# Editing a nanobody against thymidylate kinase

The target is thymidylate kinase: MTDQAARGAFIVFEGIDGSGKSTQARLLGARLGDAGVPVHQTAEPTNGPVGTLIRNGFNRRVDLDDRVIASLFVADRLDHITNAHDGMLGIVERGTTVVCDRYHLSSQAYQASDVGGDWIASSNSISTSLMLPDLTVYLDVSPEVALERLASGRTTTDRFEVDERLRAARAGYAEAIERADEVVVTIDADRSSDELADEVWREVSSRLDLGSLARPRG

Starting nanobody, numbered sequentially along the chain: EVQLVESGGGLVQPGGSLRLSCAASGRTFDIAFTAWFRQAPGQEREFVAGIRLSNGMPLYADSVRGRFTNSRDNSKNTLYLQMNSLRAEDTAVYYCAAAKYDDFFFYGPYFYPNYWGQGTLVTVSS

Predicted starting complex, target first:
Amino acid sequence: MTDQAARGAFIVFEGIDGSGKSTQARLLGARLGDAGVPVHQTAEPTNGPVGTLIRNGFNRRVDLDDRVIASLFVADRLDHITNAHDGMLGIVERGTTVVCDRYHLSSQAYQASDVGGDWIASSNSISTSLMLPDLTVYLDVSPEVALERLASGRTTTDRFEVDERLRAARAGYAEAIERADEVVVTIDADRSSDELADEVWREVSSRLDLGSLARPRG
Amino acid sequence: EVQLVESGGGLVQPGGSLRLSCAASGRTFDIAFTAWFRQAPGQEREFVAGIRLSNGMPLYADSVRGRFTNSRDNSKNTLYLQMNSLRAEDTAVYYCAAAKYDDFFFYGPYFYPNYWGQGTLVTVSS
């Protein structure tokens, strides 16, 4: 009789900048670990060579067309899944839950205007066929709150540009979620980090059977 | 309310090394990113190195890549900057900084921390 370890879950956090997604991903990972769930925390763009090239494009070390950047996200994501050294698929197959900060819906939200949503879906189809999230947690923050969270030290001109980008990205997420094939839970992110963390925990623990979470000792 | 306290600055010869420390205290559980900035006399403050806490990703300015190493001790809420092969151009006041929210599209030149330390002076001179 073969006793095969259950595979881990794939949990993704999505949201516009200022939503708190990175903090909430980290807090969820810590809470799962405290509950005895093996956890791997990660993010996109990755620390890998493709993720580094994406960041060089944003930091203007390399002059890259926006459509090239969109294509690099596809490549970085596929490497993130399949990398023999530390790829997410192998981690999940060994029974470790992956908590990932951003995934394919980020490409839809931020880059559909550059390359088209159909192209993003088609180009990411290999990645989503290999790893579709068991749950995507979308942290829906109002642009006003996001801007206040991000605005410390920014000039008035920078704030206007940031506001425009936040609104466009939020609209992009609304469209992306409407067409998503995965389960997406939307959480009101206009709240404190503590309140968000508790709601995230409730949604994750109620929707996913993570073994240790469902098996108290009593 | 996060408090950041830097230490480890001083006078060092070109080619030498220093290690800066930054102790964080207060309400730190929701910090997303920690960083070092520096400000040379007569210049604007610039990003030096950072760590995204969700995946431990280190980030470096081009001017320090390969010479400086940024790290964090999670158990002590302490950020470190190991500075090797120091040059006269590295002379500056170095600030520890932290942010509650990272910003994928605003990373690098547009990163704006919520919290700042008071700074520690590093002088590289013969």

All structures and binding outcomes here are computed predictions, not measurements.

## Step 1: L53D, Y101K, P113S

Binder Y101, in CDR3, lies against target G18, G20 and R149 and hydrogen-bonds to R149. Binder L53, in CDR2, grazes target R26, and P113, in CDR3, has no stable contact. Prediction places the triple edit far below the starting design, which remains the current lead.

The variant cannot be placed reliably on the target. Losing the aromatic ring beside the glycines is a plausible cause, but the three edits are not separated.

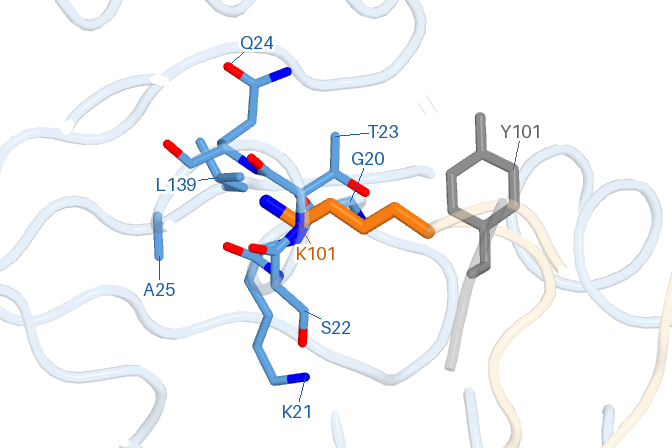
Y101K overlaid on the earlier pose near target G20, K21 and T23, with the old side chain gray, the new one orange and target residues blue. In every panel, a dashed line is a polar contact in that particular model; the discussion ignores those that don't recur across predictions.

## Step 2: F29R, L53Q

Binder F29, in CDR1, touches target L27, S193 and D194 and makes a backbone hydrogen bond to R26, which binder L53 grazes. Here the pair is predicted to keep binding steady, and the lead stands.

Binder R29 keeps the R26 and L27 contacts and forms a salt bridge with D194, while Q53 settles against target R26. Lost contacts at target S193 and T23 may offset these gains.

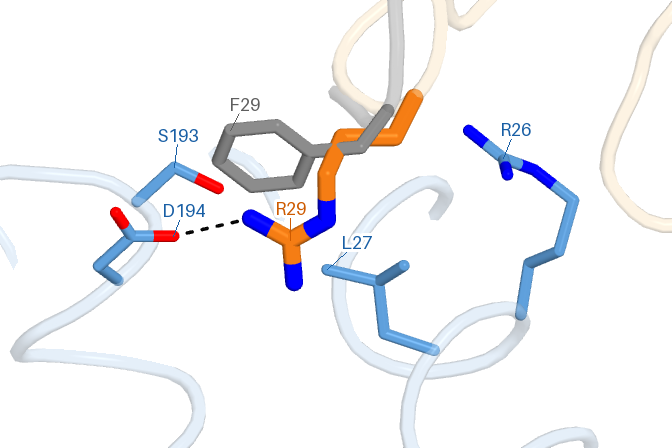
F29R beside target R26, L27, S193 and D194.

## Step 3: N55E, Y101L

Binder N55, in CDR2, rests on target strand residues T42 and A43, and Y101 on target G18, G20 and R149. The model indicates severely impaired binding, so both edits are dropped.

No dependable pose emerges. A second large loss involving Y101 suggests that its flat ring suits the glycine loop, although N55E may contribute.

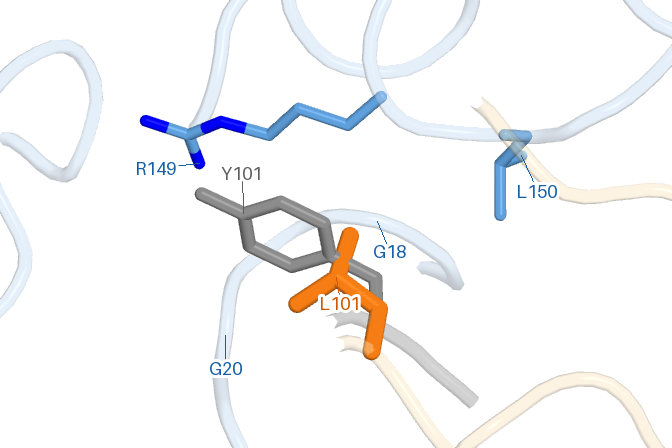
Y101L beside target G18, G20 and R149.

## Step 4: I31L, N55D

Binder I31, in CDR1, makes a backbone hydrogen bond to target R26, and N55 touches target T42 and A43. What the edits produce is tighter predicted binding, and this variant becomes the current lead.

Both new residues keep the old contacts. Elsewhere, binder R52 gains a hydrogen bond to the target P45 backbone, and binder D103 stops packing against target D17. These small shifts do not clearly explain the gain.

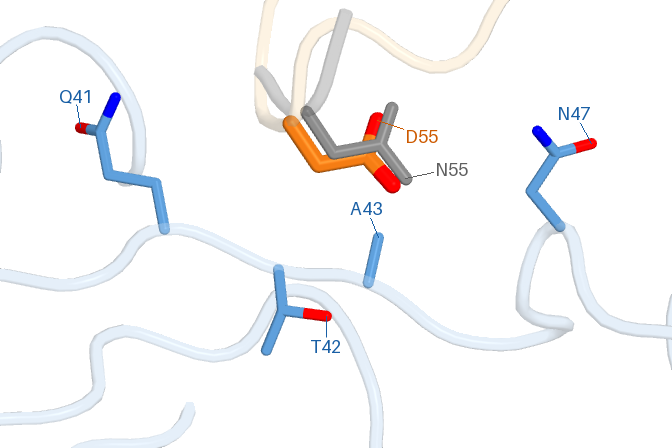
N55D beside target Q41, T42, A43 and N47.

## Step 5: D55I, F106W

Binder D55 sits on target T42 and A43, while F106, in CDR3, has no lasting partner. Versus the current lead, the variant is expected to bind about equally well, and it is not adopted.

I55 covers the same residues, and W106 also finds no partner. Hydrogen bonds from binder R52 to target P45 and binder S54 to target D101 disappear, suggesting that neither is essential.

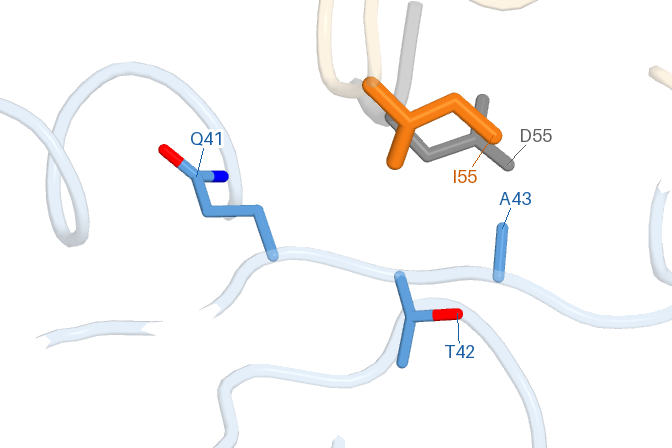
D55I beside target Q41, T42 and A43.

## Step 6: L53Q, D102E, P109H

Binder L53 grazes target R26; in CDR3, D102 hydrogen-bonds to target S22 and P109 leans on target N59. Modelling places these edits level with the current lead, which is retained.

Q53 and H109 behave like their predecessors. Binder E102 exchanges the S22 bond for a salt bridge with target K21 but lies near acidic target D101, so attraction and repulsion may cancel.

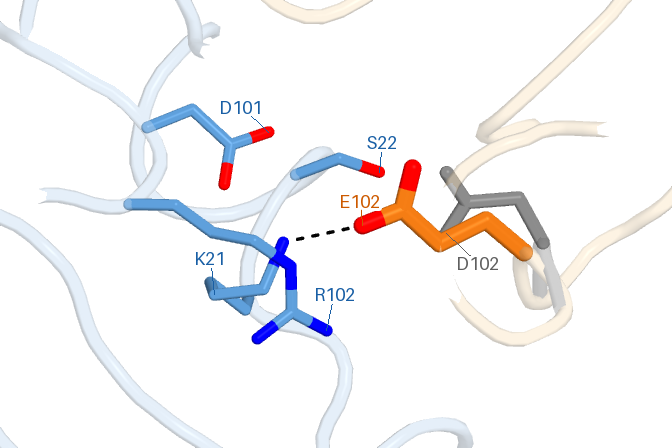
D102E among target K21, S22, D101 and R102.

## Step 7: D30E, F106Y

Binder D30, in CDR1, has a backbone hydrogen bond to target T23 and both touches and hydrogen-bonds to S193. Binder F106 has no stable contact. Here the edits raise predicted binding, and both are carried forward.

Binder Y106 now packs against target P45, F73 and Y110, whereas E30 keeps the old contacts apart from the S193 hydrogen bond. Packing among these rings is the likelier source of the gain, though neither edit is tested alone.

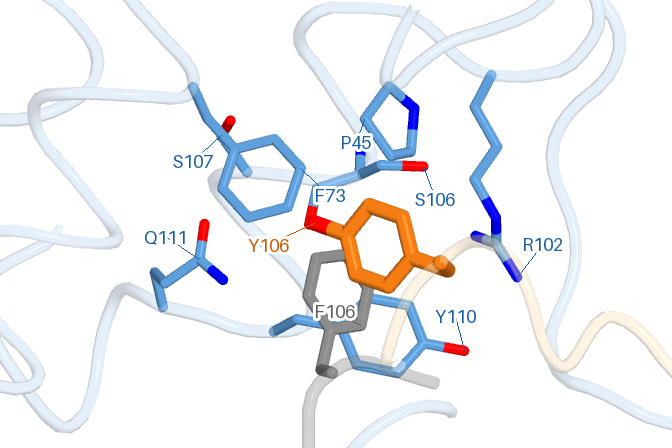
F106Y near target P45, F73 and Y110, with the old binder overlaid on the new pose.

## Step 8: F29R, E30Y, Y106H

Binder F29 contacts target R26, L27 and D194, E30 contacts target T23 and S193, and Y106 contacts target P45, F73 and Y110. The model reports impaired binding, and the lead is unchanged.

Binder R29 forms a salt bridge with target D194 as binder R27 loses its own. Y30 spreads across target T23, L27, S193 and D194, but H106 holds no stable contact. The smaller, more polar histidine may give up more than CDR1 gains.

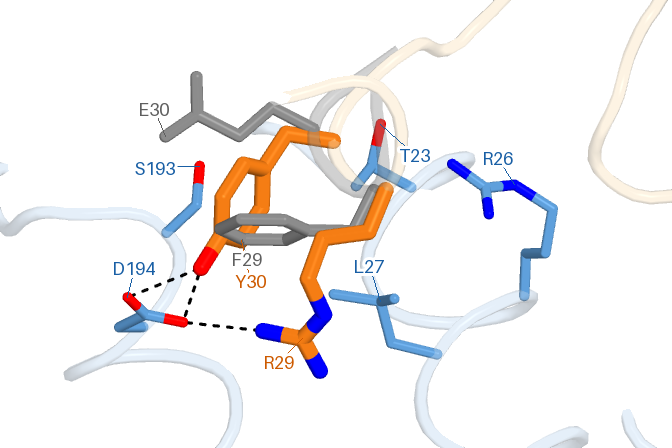
E30Y and F29R beside target T23, L27, S193 and D194.

## Step 9: Y101T, F105W, Y107V

In the binder's CDR3, Y101 covers target G18, G20 and R149, F105 brushes target R55, and Y107 rests on target Y110. What these edits produce is much weaker predicted binding, and none is kept.

T101 reaches only target L150, W105 meets target F58, and V107 grazes target V162. Binder Y106 also loses target P45. Uncovering the glycine loop is a likely cause, consistent with steps 1 and 3.

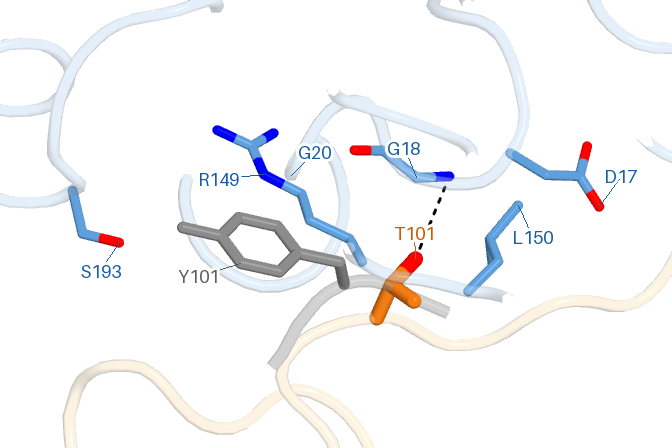
Y101T near target G18, G20, R149 and L150.

## Step 10: D102Y, D103G, Y112I

Binder D102 and D103 lie near target D17, and D103 forms salt bridges with target K21 and R102. Binder Y112, also in CDR3, touches target G153 and R154 and hydrogen-bonds to D158. Versus the current lead, the variant is predicted to be a far weaker binder and is discarded.

Y102 and G103 scarcely reach the target, while I112 contacts target A151, S152 and R154 without the D158 bond. Removing both acidic side chains probably forfeits attraction to the basic residues here, although Y112I may share the blame.

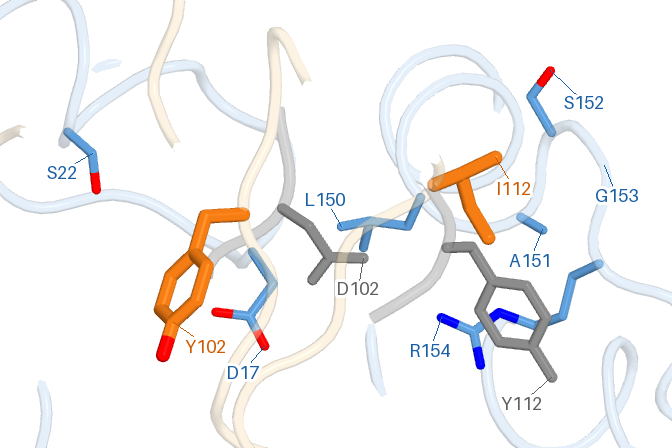
Y112I and D102Y near target D17, L150, S152 and R154.

## Step 11: S54L, P58T, Y112R

In the binder's CDR2, S54 touches target S22 and hydrogen-bonds to target D101, while P58 brushes target N47. Binder Y112 contacts target G153, R154 and D158. Prediction places the variant above the current lead, which it replaces.

Binder L54 packs against target A25, R26, Q41 and D101 and adds a backbone hydrogen bond to Q41. R112 forms a salt bridge with target D158 despite the nearby positive charge of R154, and T58 has no stable contact. Leucine's broader packing and the new charge pair could each contribute.

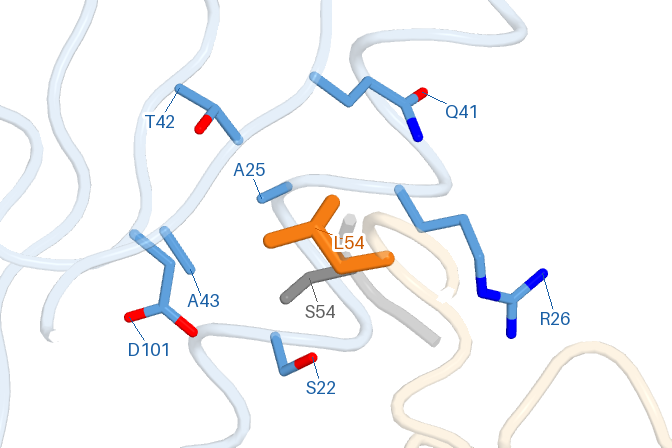
S54L among target A25, R26, Q41 and D101.

## Step 12: D55N, P109E

Binder D55 rests on target T42, and P109 just reaches target N59. Here computed binding holds steady, so the lead stays.

N55 makes only light contact. Binder E109 gains a salt bridge with target R61, and binder R52 trades its bond to target P45 for a salt bridge with target D101. Such pairs may barely repay the cost of shedding water.

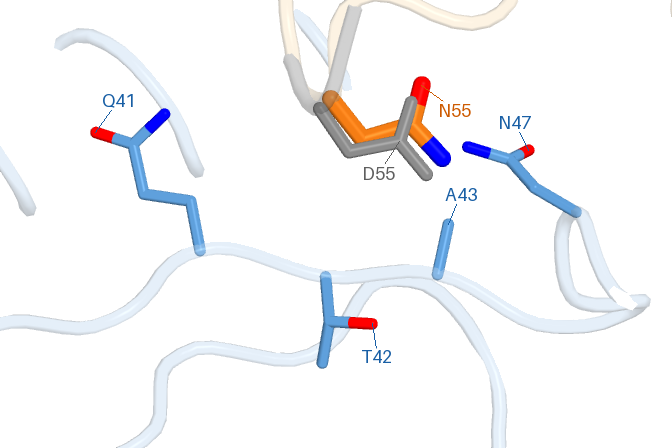
D55N beside target Q41, T42 and A43.

## Step 13: Y107F, Y110S

In CDR3, binder Y107 skims target N59, and binder Y110 skims target R60 and R154. The model indicates essentially unaltered binding, and neither edit is retained.

F107 makes a backbone hydrogen bond to target N59, and S110 stays loosely near target R154. Both tyrosines appear peripheral in this lead, which would explain the tolerance.

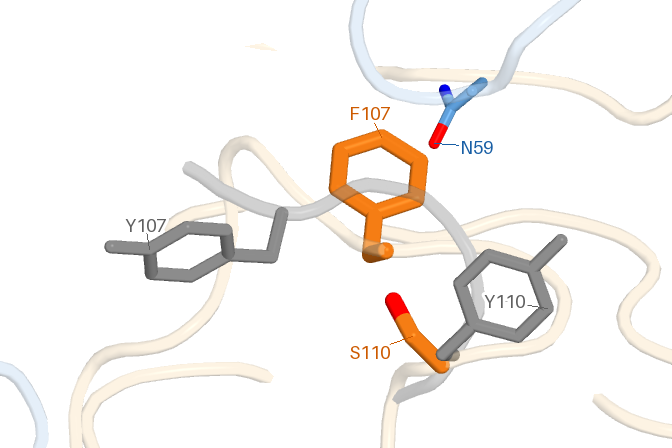
Y107F and Y110S with target N59, the old binder overlaid on the new pose.

## Step 14: L31I, L54I

Binder L31 has a backbone hydrogen bond to target R26, and L54 sits among target A25, R26, Q41 and D101. What the two isoleucines produce is about the same predicted binding, leaving the lead in place.

I31 preserves its bond, and I54 packs against target R26, Q41 and T42. Binder F29 loses its R26 bond and D194 contact. Either aliphatic shape seems adequate at both edited positions.

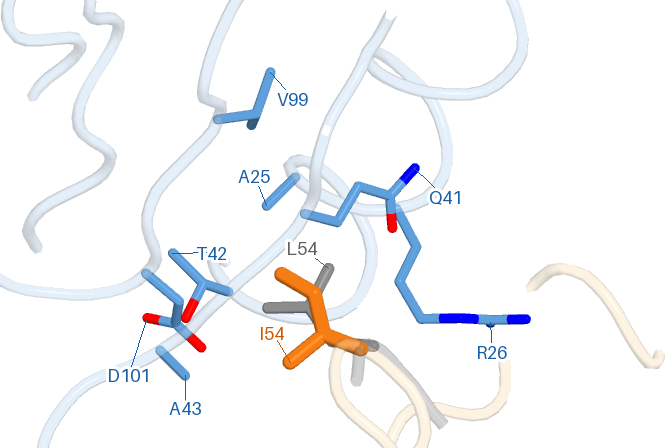
L54I beside target R26, Q41 and T42.

## Step 15: L31Q, D55H, Y107I

Binder L31 bonds to target R26, D55 touches target T42, and Y107 skims target N59. Versus the current lead, this variant is expected to bind far more weakly, and it is rejected.

Q31 keeps the backbone bond, H55 moves to target A43 and N47, and I107 contacts target D17, V162 and R165. Binder F29 and E30 lose their packing against target D194 and S193, respectively. These scattered changes suggest a less favorable seating of the binder, with no single edit identifiable as the cause.

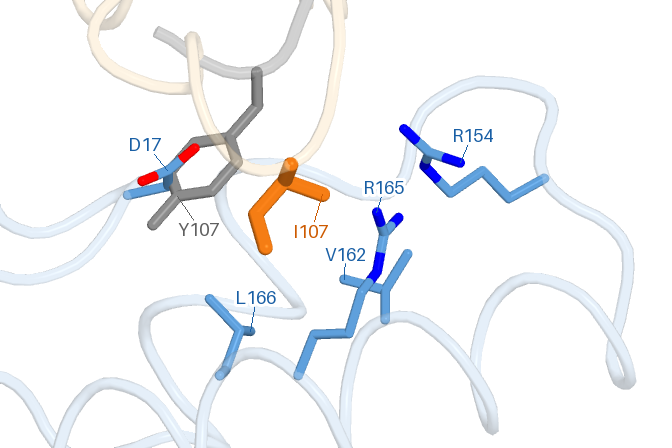
Y107I near target D17, V162 and R165, with the old binder overlaid on the new pose.

## Final design and target preferences

The best design is the step 11 lead, carrying D30E, I31L, S54L, N55D, P58T, F106Y and Y112R. Its interface is modelled with confidence, and its predicted binding is far better than that of the start.

Final sequence: EVQLVESGGGLVQPGGSLRLSCAASGRTFELAFTAWFRQAPGQEREFVAGIRLLDGMTLYADSVRGRFTNSRDNSKNTLYLQMNSLRAEDTAVYYCAAAKYDDFFYYGPYFRPNYWGQGTLVTVSS

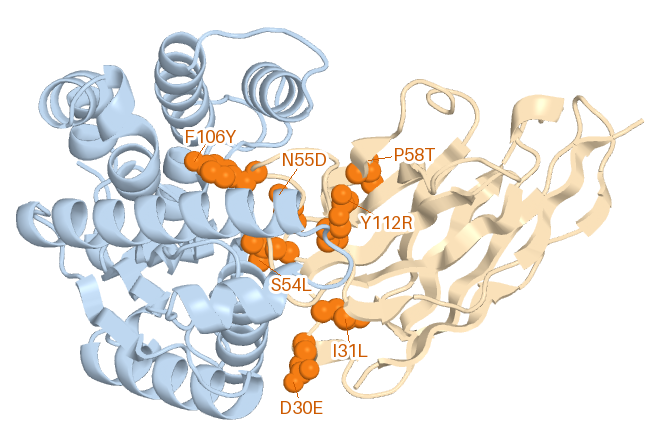
The final complex, with the target pale blue, the binder pale orange and side chains that differ from the start as orange spheres.

In CDR3, the predictions favor tyrosine at binder position 101, against target G18, G20 and R149. They also favor acidic residues at 102 and 103, which in the final model pair with target K21, R154 and R165, and a hydrogen-bond donor such as arginine at 112, facing target D158. Tyrosine at 106 accompanies a gain, although its packing is not among the final model's contacts.

In CDR2, they favor leucine or isoleucine at binder position 54, against target R26 and Q41, while 55 accepts aspartate, asparagine or isoleucine. CDR1 holds target T23 and R26 through backbone hydrogen bonds from positions 29 to 31, and binder R27 pairs with target D194.

The predictions argue against replacing binder Y101 or removing both charges at 102 and 103, and against combining L31Q, D55H and Y107I. Because every step bundles edits, these assignments remain inferences. An added salt bridge is not enough on its own, as several appear with no predicted gain in binding.